Substitutions in an antibody Fv against a Hyalella azteca exoribonuclease phosphorolytic domain-containing protein

Target sequence: MEEGNTSVVASVTGPTSGRVSARHHNKCNLEVQFCPCNGQPTIEERDVECIIGECIEEILASHLHPRATILLNIQELQSEHEHQLLTASLNGAVMALMDAGVQMQGLLAAVTCCYTHAGVVIVEPTALELQESKSSLVFVLESDTANVVACYQQGRLSVAEYTAVLNRAIEAAKEVFQFYRSEMLKRYSSHGCIDGQNEADYDYDPL

Starting Fv, with heavy (H:) and light (L:) chains each numbered sequentially: VH: QVQLQQPGAELVKPGASVKLSCKASGYTSTRLAIHWVKQRPGHGLEWIGEIRFRYGTINYNEKIQKKATLTADKSSSTAFMQLSSLTSEDSAVYYCARADNYQPMDVWGAGTTVTVSS VL: DILLTQSPAILSVSPGERVSFSCRASQSIVKELHWYQQRTNGSPRLLIKYANQLVSGIPSRFSGSGSGTDFTLSINSVESEDIANYYCQQMFSASKTFGSGTKLEIK

Predicted starting complex, target first:
């Protein structure tokens, strides 16, 4: 799906028998690979890989697949802002895991927000709105508890300002969870058949 | 500038249903929401619900008895509200209003006057 | 759920006087409080957003203040065109509650 200015495709391979050096004795290994649209990964792309890996580890039921490896590939198609890219990548990864049938303890939603110098909270801002904002945030929220699993923030906010942004992010995360349900229903209801693969590609645009 | 067009009046019988329309014209985006607000004669404003266009999400005011069903037609930029099982307490002006993102309602329709009479 | 209490229900003032409208929230809504004007037979019009931000096109005699639970809309020199009902609204919670309104009358 291509909408707005930031999009990615995510795919999942596994669970399979992993590399010996990457195995954990009691749980599944998660490997995340981020592929930029402009060729080779840089240090910044490795940070995206680490962030997504740490967030997804919180929701995997890894103990059900000991000594297996799940490979999560994320291909950047286009991007205007690092926070939009992070949000699209995480939400795309969650959708790919759901489509592949990977067992999870819950779901995550990432939401990009910003707080303007005029004191306005904008959810799913444009790249220009992010660039002009007082503070830019990505919240990663859990489906069952609305707990903040992670927050990636540029700029400073008071406690009151942060609380206002978080309240909007919680509301927006509910919309993302509803979007997950709608997309999964479309895949199964429109064809009445099951894809023969554990891989899925999702195009996600946070704006 | 965005404008919201609503029909002026609807006369309906008790127990029936009515479907109200709100057509957006002018500049719009997928980040917009259409809100519905009820105002009974001599009373204040009551938020009914919203439909948010980015994901098609619909939210209702949980504090009031559900009478409304919200839908939208993206191709015509039109939001709809169907009111069911109408009683005299449902006689009111029903406004639609638009908001950008989670901001307050900055553009309002002229309202549709619904009269429920036997 | 968040309740908004507006007081008084009716304000009667002379032209040129300063008037203040009160809105109190049942719990903190930070600055997520908005003010609307509705003239007789008219649609509501947004005046103030986020407690204190004047909307473009609204006369500068209007101002807003407050945060947390107590909010105030002020008109520093009332004009005859300001005869209307004034409503506060919170958008902090999912219910998007309006206050009961304050009617402004000119003597």

None of these antibodies has been made or assayed, so every structure and binding effect here is a prediction.

The first design makes the substitution H:R54->W in CDR-H2, and predicted affinity decreases. The arginine forms a salt bridge with the target's E124, lies against its terminal residues P206 and L207, and hydrogen bonds to their backbone. Tryptophan keeps only the packing. The Fv also shifts, bringing H:R31 against L207, so the cost may come from accommodating the bulky ring. The starting Fv remains the template.

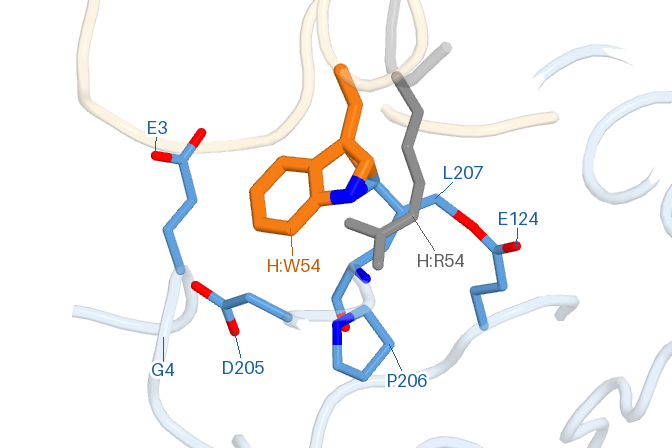
H:R54->W near target E124, P206 and L207, with the old side chain gray, the new one orange and target residues blue. Here and below, any dashes link polar atoms that lie close in one sampled model; the description keeps to bonds found in a majority of the models.

Pairing H:R52->P in CDR-H2 with L:Y50->L in CDR-L2 decreases predicted affinity sharply, and neither is kept. In the template, H:R52 makes a salt bridge with E175 on a target helix, and L:Y50 rests on V120 in a strand. The new complex cannot be modelled reliably, so its contacts are unknown. Proline removes the charge and could distort the loop, but its effect cannot be separated from the leucine's.

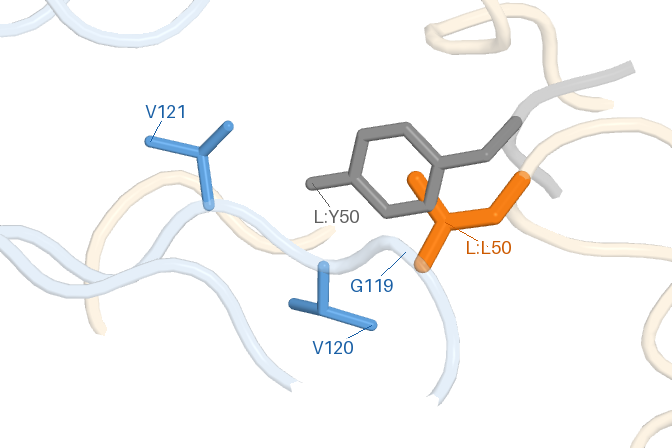
L:Y50->L beside target G119, V120 and V121.

With H:R54->Y, predicted affinity is essentially unchanged. Tyrosine gives up the E124 salt bridge but still lies against L207 and hydrogen bonds to the backbone of D205. Elsewhere, L:K96 comes close to the similarly charged R168. The salt bridge therefore looks dispensable, but with no gain the template stays.

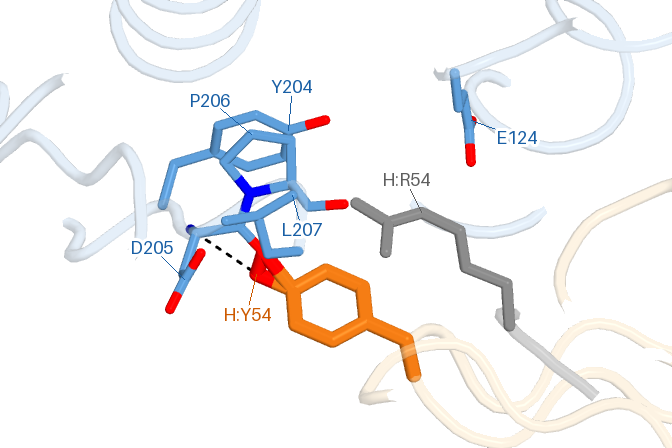
H:R54->Y with target E124 and D205 to L207.

The next design combines H:R54->L with H:N101->G in CDR-H3, and predicted affinity holds level. Leucine trades the arginine's polar bonds for packing against E124 and L207, while glycine loses only a glancing touch on V123. H:R31 now meets E124 and H:Y55 meets V176, which may offset the losses. Neither substitution is carried forward.

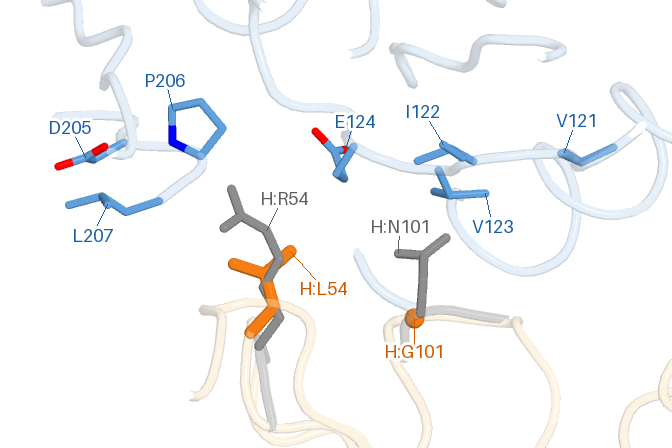
H:R54->L and H:N101->G with target V121 to E124, P206 and L207.

Introducing H:T57->V in CDR-H2 and L:E32->Q in CDR-L1 increases predicted affinity. Valine resembles threonine with a methyl in place of the hydroxyl, and it extends the packing from E175 to Q178, a helical turn away. Such polar residues have carbon-rich stems that can support a small hydrophobic neighbor. The glutamine exchanges a salt bridge with R168 for a hydrogen bond to the backbone of V121, and unlike glutamate it can donate as well as accept such bonds. Either change could account for the gain, and both enter the template.

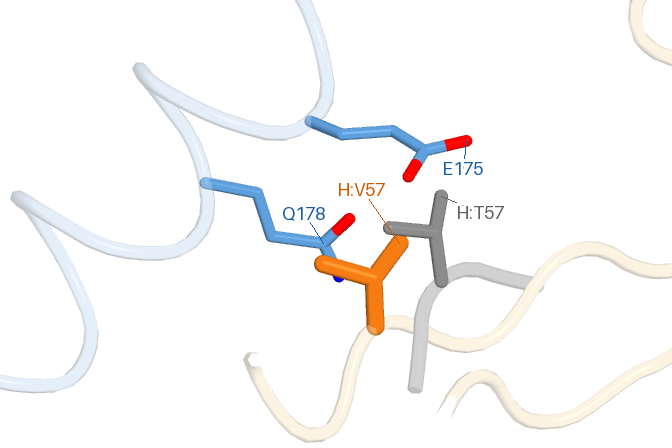
H:T57->V beside target E175 and Q178.

Predicted affinity increases when H:P104->E is made in CDR-H3. Neither residue has a lasting contact with the target, so the effect appears indirect, perhaps because replacing proline frees the loop's backbone. The Fv settles differently: H:R52 gains a salt bridge with E171 and H:Y55 lies against E175. This comes despite H:E50 approaching the negative E171, H:N101 losing a hydrogen bond to E124, and H:Y102 leaving V123 and E124. This design becomes the template.

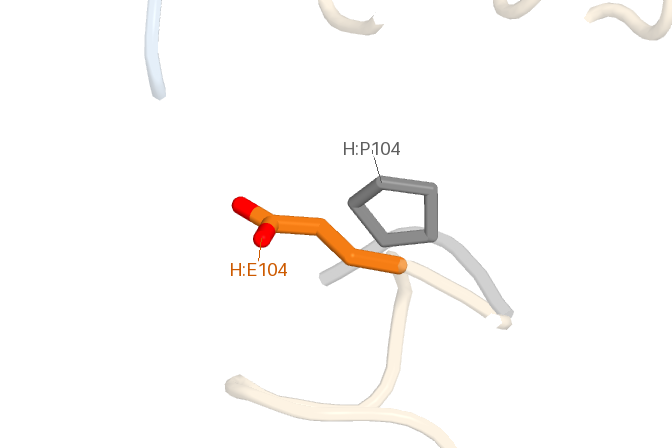
H:P104->E, with the old binder overlaid on the new pose and no target residue near enough to show.

Making L:M91->D and L:S93->P together in CDR-L3 causes a large decrease in predicted affinity. The backbone of L:M91 hydrogen bonds to R168, whereas the aspartate holds no contact, even though its charge might seem to suit an arginine. Position L:93 only grazes the helix before and after. L:A94 gains packing and a backbone hydrogen bond with E171, but L:K96 loses its salt bridge there and L:Q32 leaves A164. The loop seems to sit differently on the helix, and the pair is dropped.

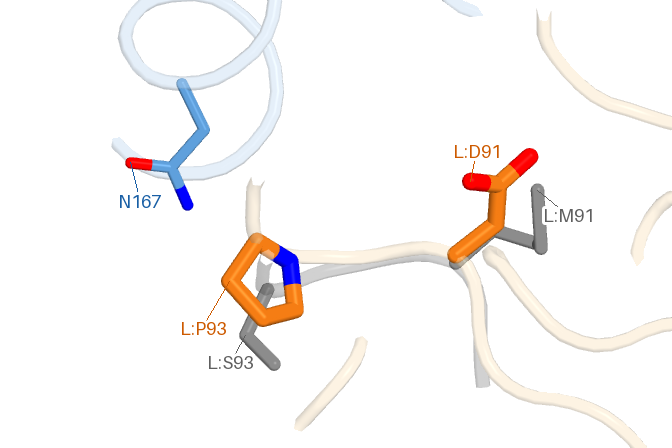
L:M91->D and L:S93->P near target N167.

H:L32->Y in CDR-H1 leaves predicted affinity about where it was. Neither side chain engages the target, so the larger ring adds nothing to the interface. H:N101 loses a hydrogen bond to the backbone of V121 at no evident cost. The template keeps its leucine.

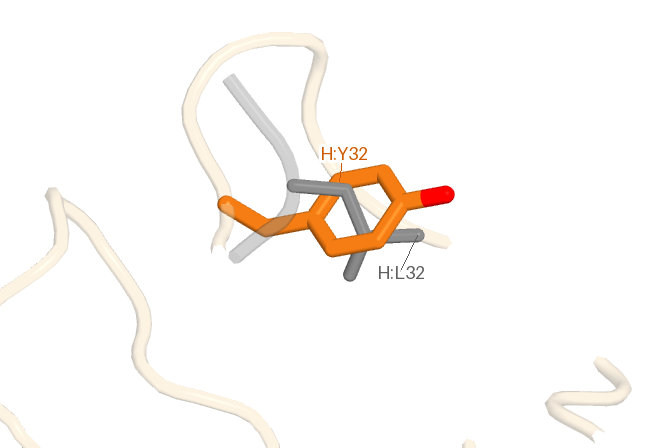
H:L32->Y, with no target residue close enough to draw.

For L:V30->A in CDR-L1 together with L:M91->D, predicted affinity decreases steeply. Valine rests against A160 and E161 on the helix, which the shorter alanine does not reach, and the bond from L:91 to R168 again disappears. The Fv moves, giving H:R31 a salt bridge with E129 and H:N101 contacts with I122 and V123, while H:Y55 leaves Q178 and H:V57 leaves K174. The new contacts apparently cannot replace those along the helix. The aspartate is a suspect, though it is never tried alone, and neither substitution is retained.

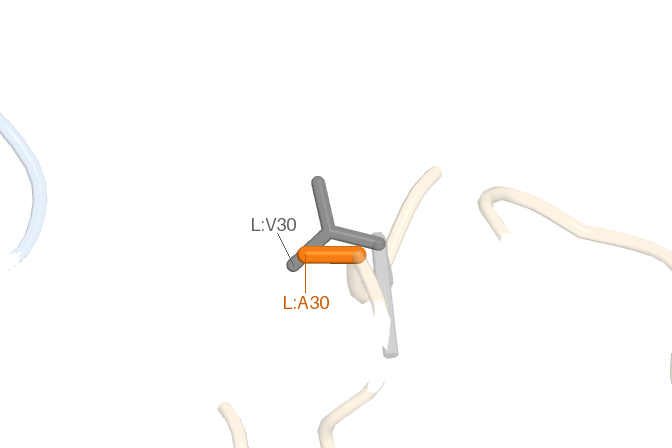
L:V30->A, with the old binder superposed on the new pose and no target residue within drawing range.

A design carrying H:R31->D in CDR-H1 and L:Y50->V shows little change in predicted affinity. The aspartate loses the arginine's salt bridge with E124 and hydrogen bond to the V123 backbone, while valine still covers V120. R168 takes a backbone hydrogen bond from H:N101 in place of L:M91, and the contacts of H:N101 with V121 and L:Q32 with A164 lapse. A smaller hydrophobic residue thus seems acceptable at L:50, which points toward H:R52->P as the cause of the earlier drop without proving it. The template is unchanged.

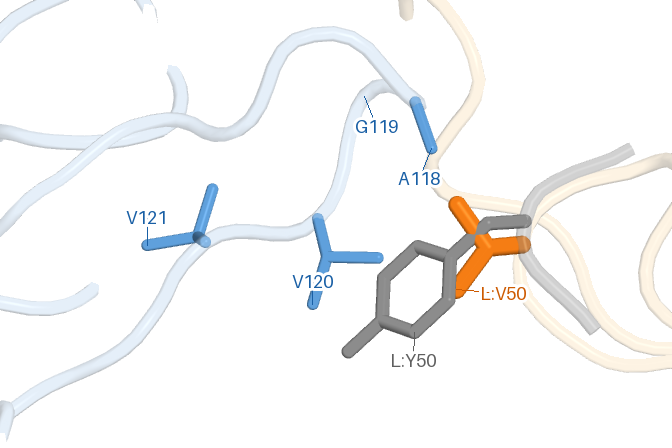
L:Y50->V against target A118 to V121.

On its own, L:S93->P decreases predicted affinity by a wide margin. Serine only brushes N167 and R168, and proline brushes N167, but the neighbors suffer: L:M91 loses its backbone hydrogen bond to R168, and L:F92 loses those to N167 and R168. H:N101 picks up one to R168, evidently too little to compensate. Proline restricts both its own backbone and that of the preceding residue, so it probably pulls L:F92 out of position. This alone could explain the drop in the earlier design containing it. The serine stays.

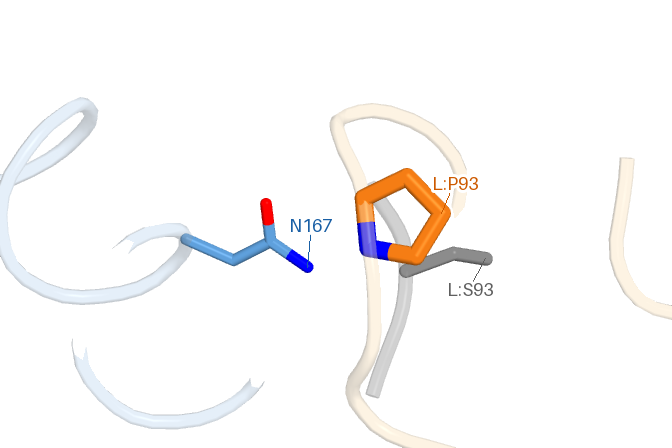
L:S93->P near target N167.

Combining H:N101->S with L:V30->T increases predicted affinity. Threonine, branched like valine, preserves the packing against A160 and E161. Serine gives up the asparagine's hydrogen bond to the V121 backbone, but the adjacent H:Y102 now nestles against V123, E171 and A172, spanning strand and helix. H:Q103 leaves R168, and L:Q32 leaves A164. The smaller residue at H:101 may let the tyrosine seat better, although neither substitution is tested separately. Both join the template.

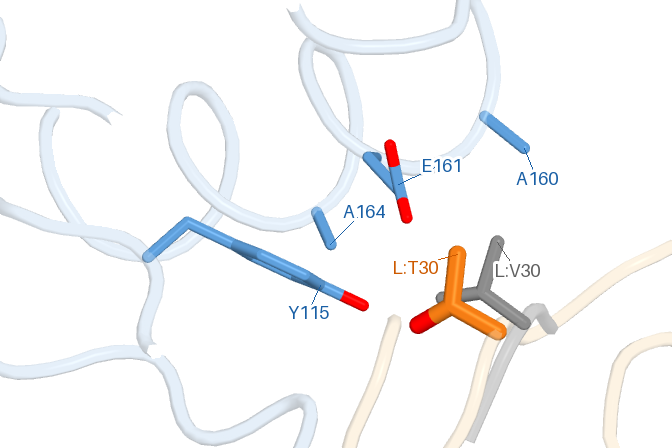
L:V30->T with target Y115, A160, E161 and A164.

Predicted affinity stays much the same with H:R54->N. The short, neutral asparagine loses the E124 salt bridge and only skims E175. As with tyrosine and leucine, removing the charge has little net effect, suggesting that this position contributes little. The template retains arginine.

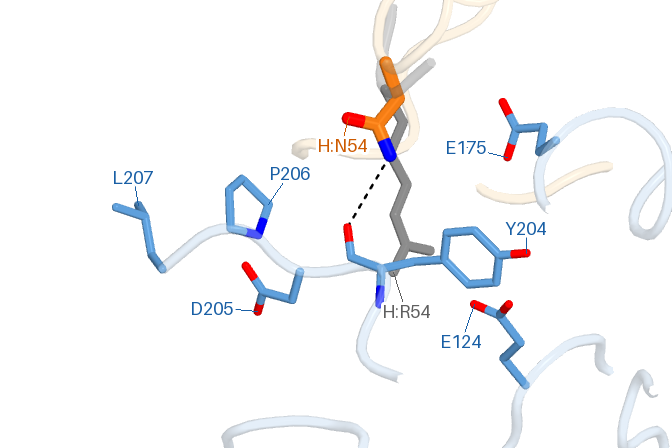
H:R54->N with target E124, E175 and Y204 to L207.

H:V57->M with L:T30->N produces a large decrease in predicted affinity. Methionine still touches E175 and Q178 but loses the valine's contact with K174. Asparagine leaves A160 and E161 and merely grazes A164. As the Fv shifts, H:N59 loses its hydrogen bond to K174 and H:Y55 leaves Q178, while H:R31 reaches E129, H:R54 lies against E124 and H:Y102 meets R168. Both substitutions remove a compact, beta-branched side chain, plausibly loosening the fit at each end of the helical surface, but their shares are unknown. Neither is adopted.

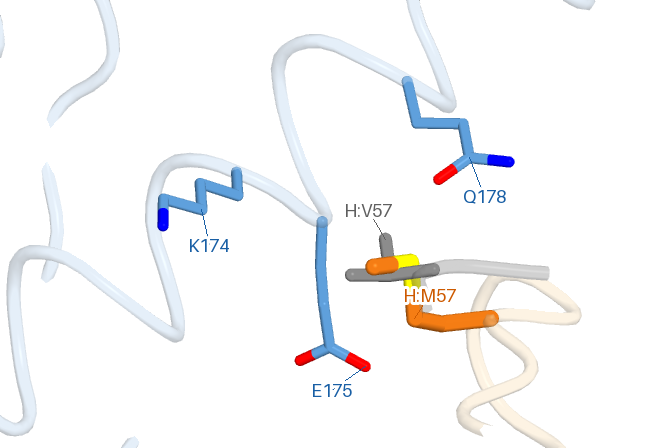
H:V57->M beside target K174, E175 and Q178.

The best design overall carries H:T57->V, H:N101->S, H:P104->E, L:V30->T and L:E32->Q. Its predicted affinity is far higher than that of the starting Fv, and its interface is modelled with confidence.

Final sequence: VH: QVQLQQPGAELVKPGASVKLSCKASGYTSTRLAIHWVKQRPGHGLEWIGEIRFRYGVINYNEKIQKKATLTADKSSSTAFMQLSSLTSEDSAVYYCARADSYQEMDVWGAGTTVTVSS VL: DILLTQSPAILSVSPGERVSFSCRASQSITKQLHWYQQRTNGSPRLLIKYANQLVSGIPSRFSGSGSGTDFTLSINSVESEDIANYYCQQMFSASKTFGSGTKLEIK

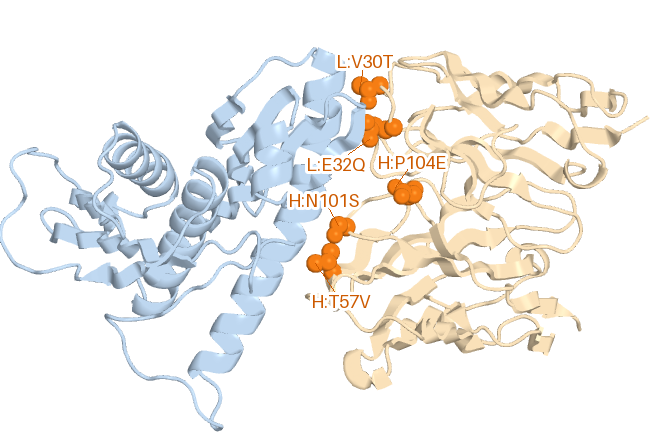
The final complex, with the target pale blue, the Fv pale orange and side chains that differ from the start as orange spheres.

On this target, the predictions favor a close fit along the helical surface from A160 to F179. Small, beta-branched residues appear to suit both ends: threonine or valine at L:30 against A160 and E161, and valine at H:57 against K174, E175 and Q178. Between them, L:F92 covers T163 and A164, and the CDR-L3 backbone hydrogen bonds to N167 and R168. Charged and polar partners meet the rest, with L:K96 at E171, H:R52 at E175 and H:N59 at K174, while the ring of H:Y55 lies over E175, Q178 and F179.

At the neighboring strand, the predictions favor a hydrophobic residue at L:50 over V120 and neutral amides at L:32 and H:103 bonding to the backbone of G119 and V121. The best design also has tyrosine at H:102 bridging V123 and the helix, a small serine before it, and glutamate rather than proline at H:104. Salt bridges to E124 seem optional.

The clearest things to avoid are proline at L:93 and, less severely, tryptophan at H:54. Proline at H:52, aspartate at L:91, methionine at H:57, and alanine or asparagine at L:30 also warrant caution, though each is seen only alongside another substitution.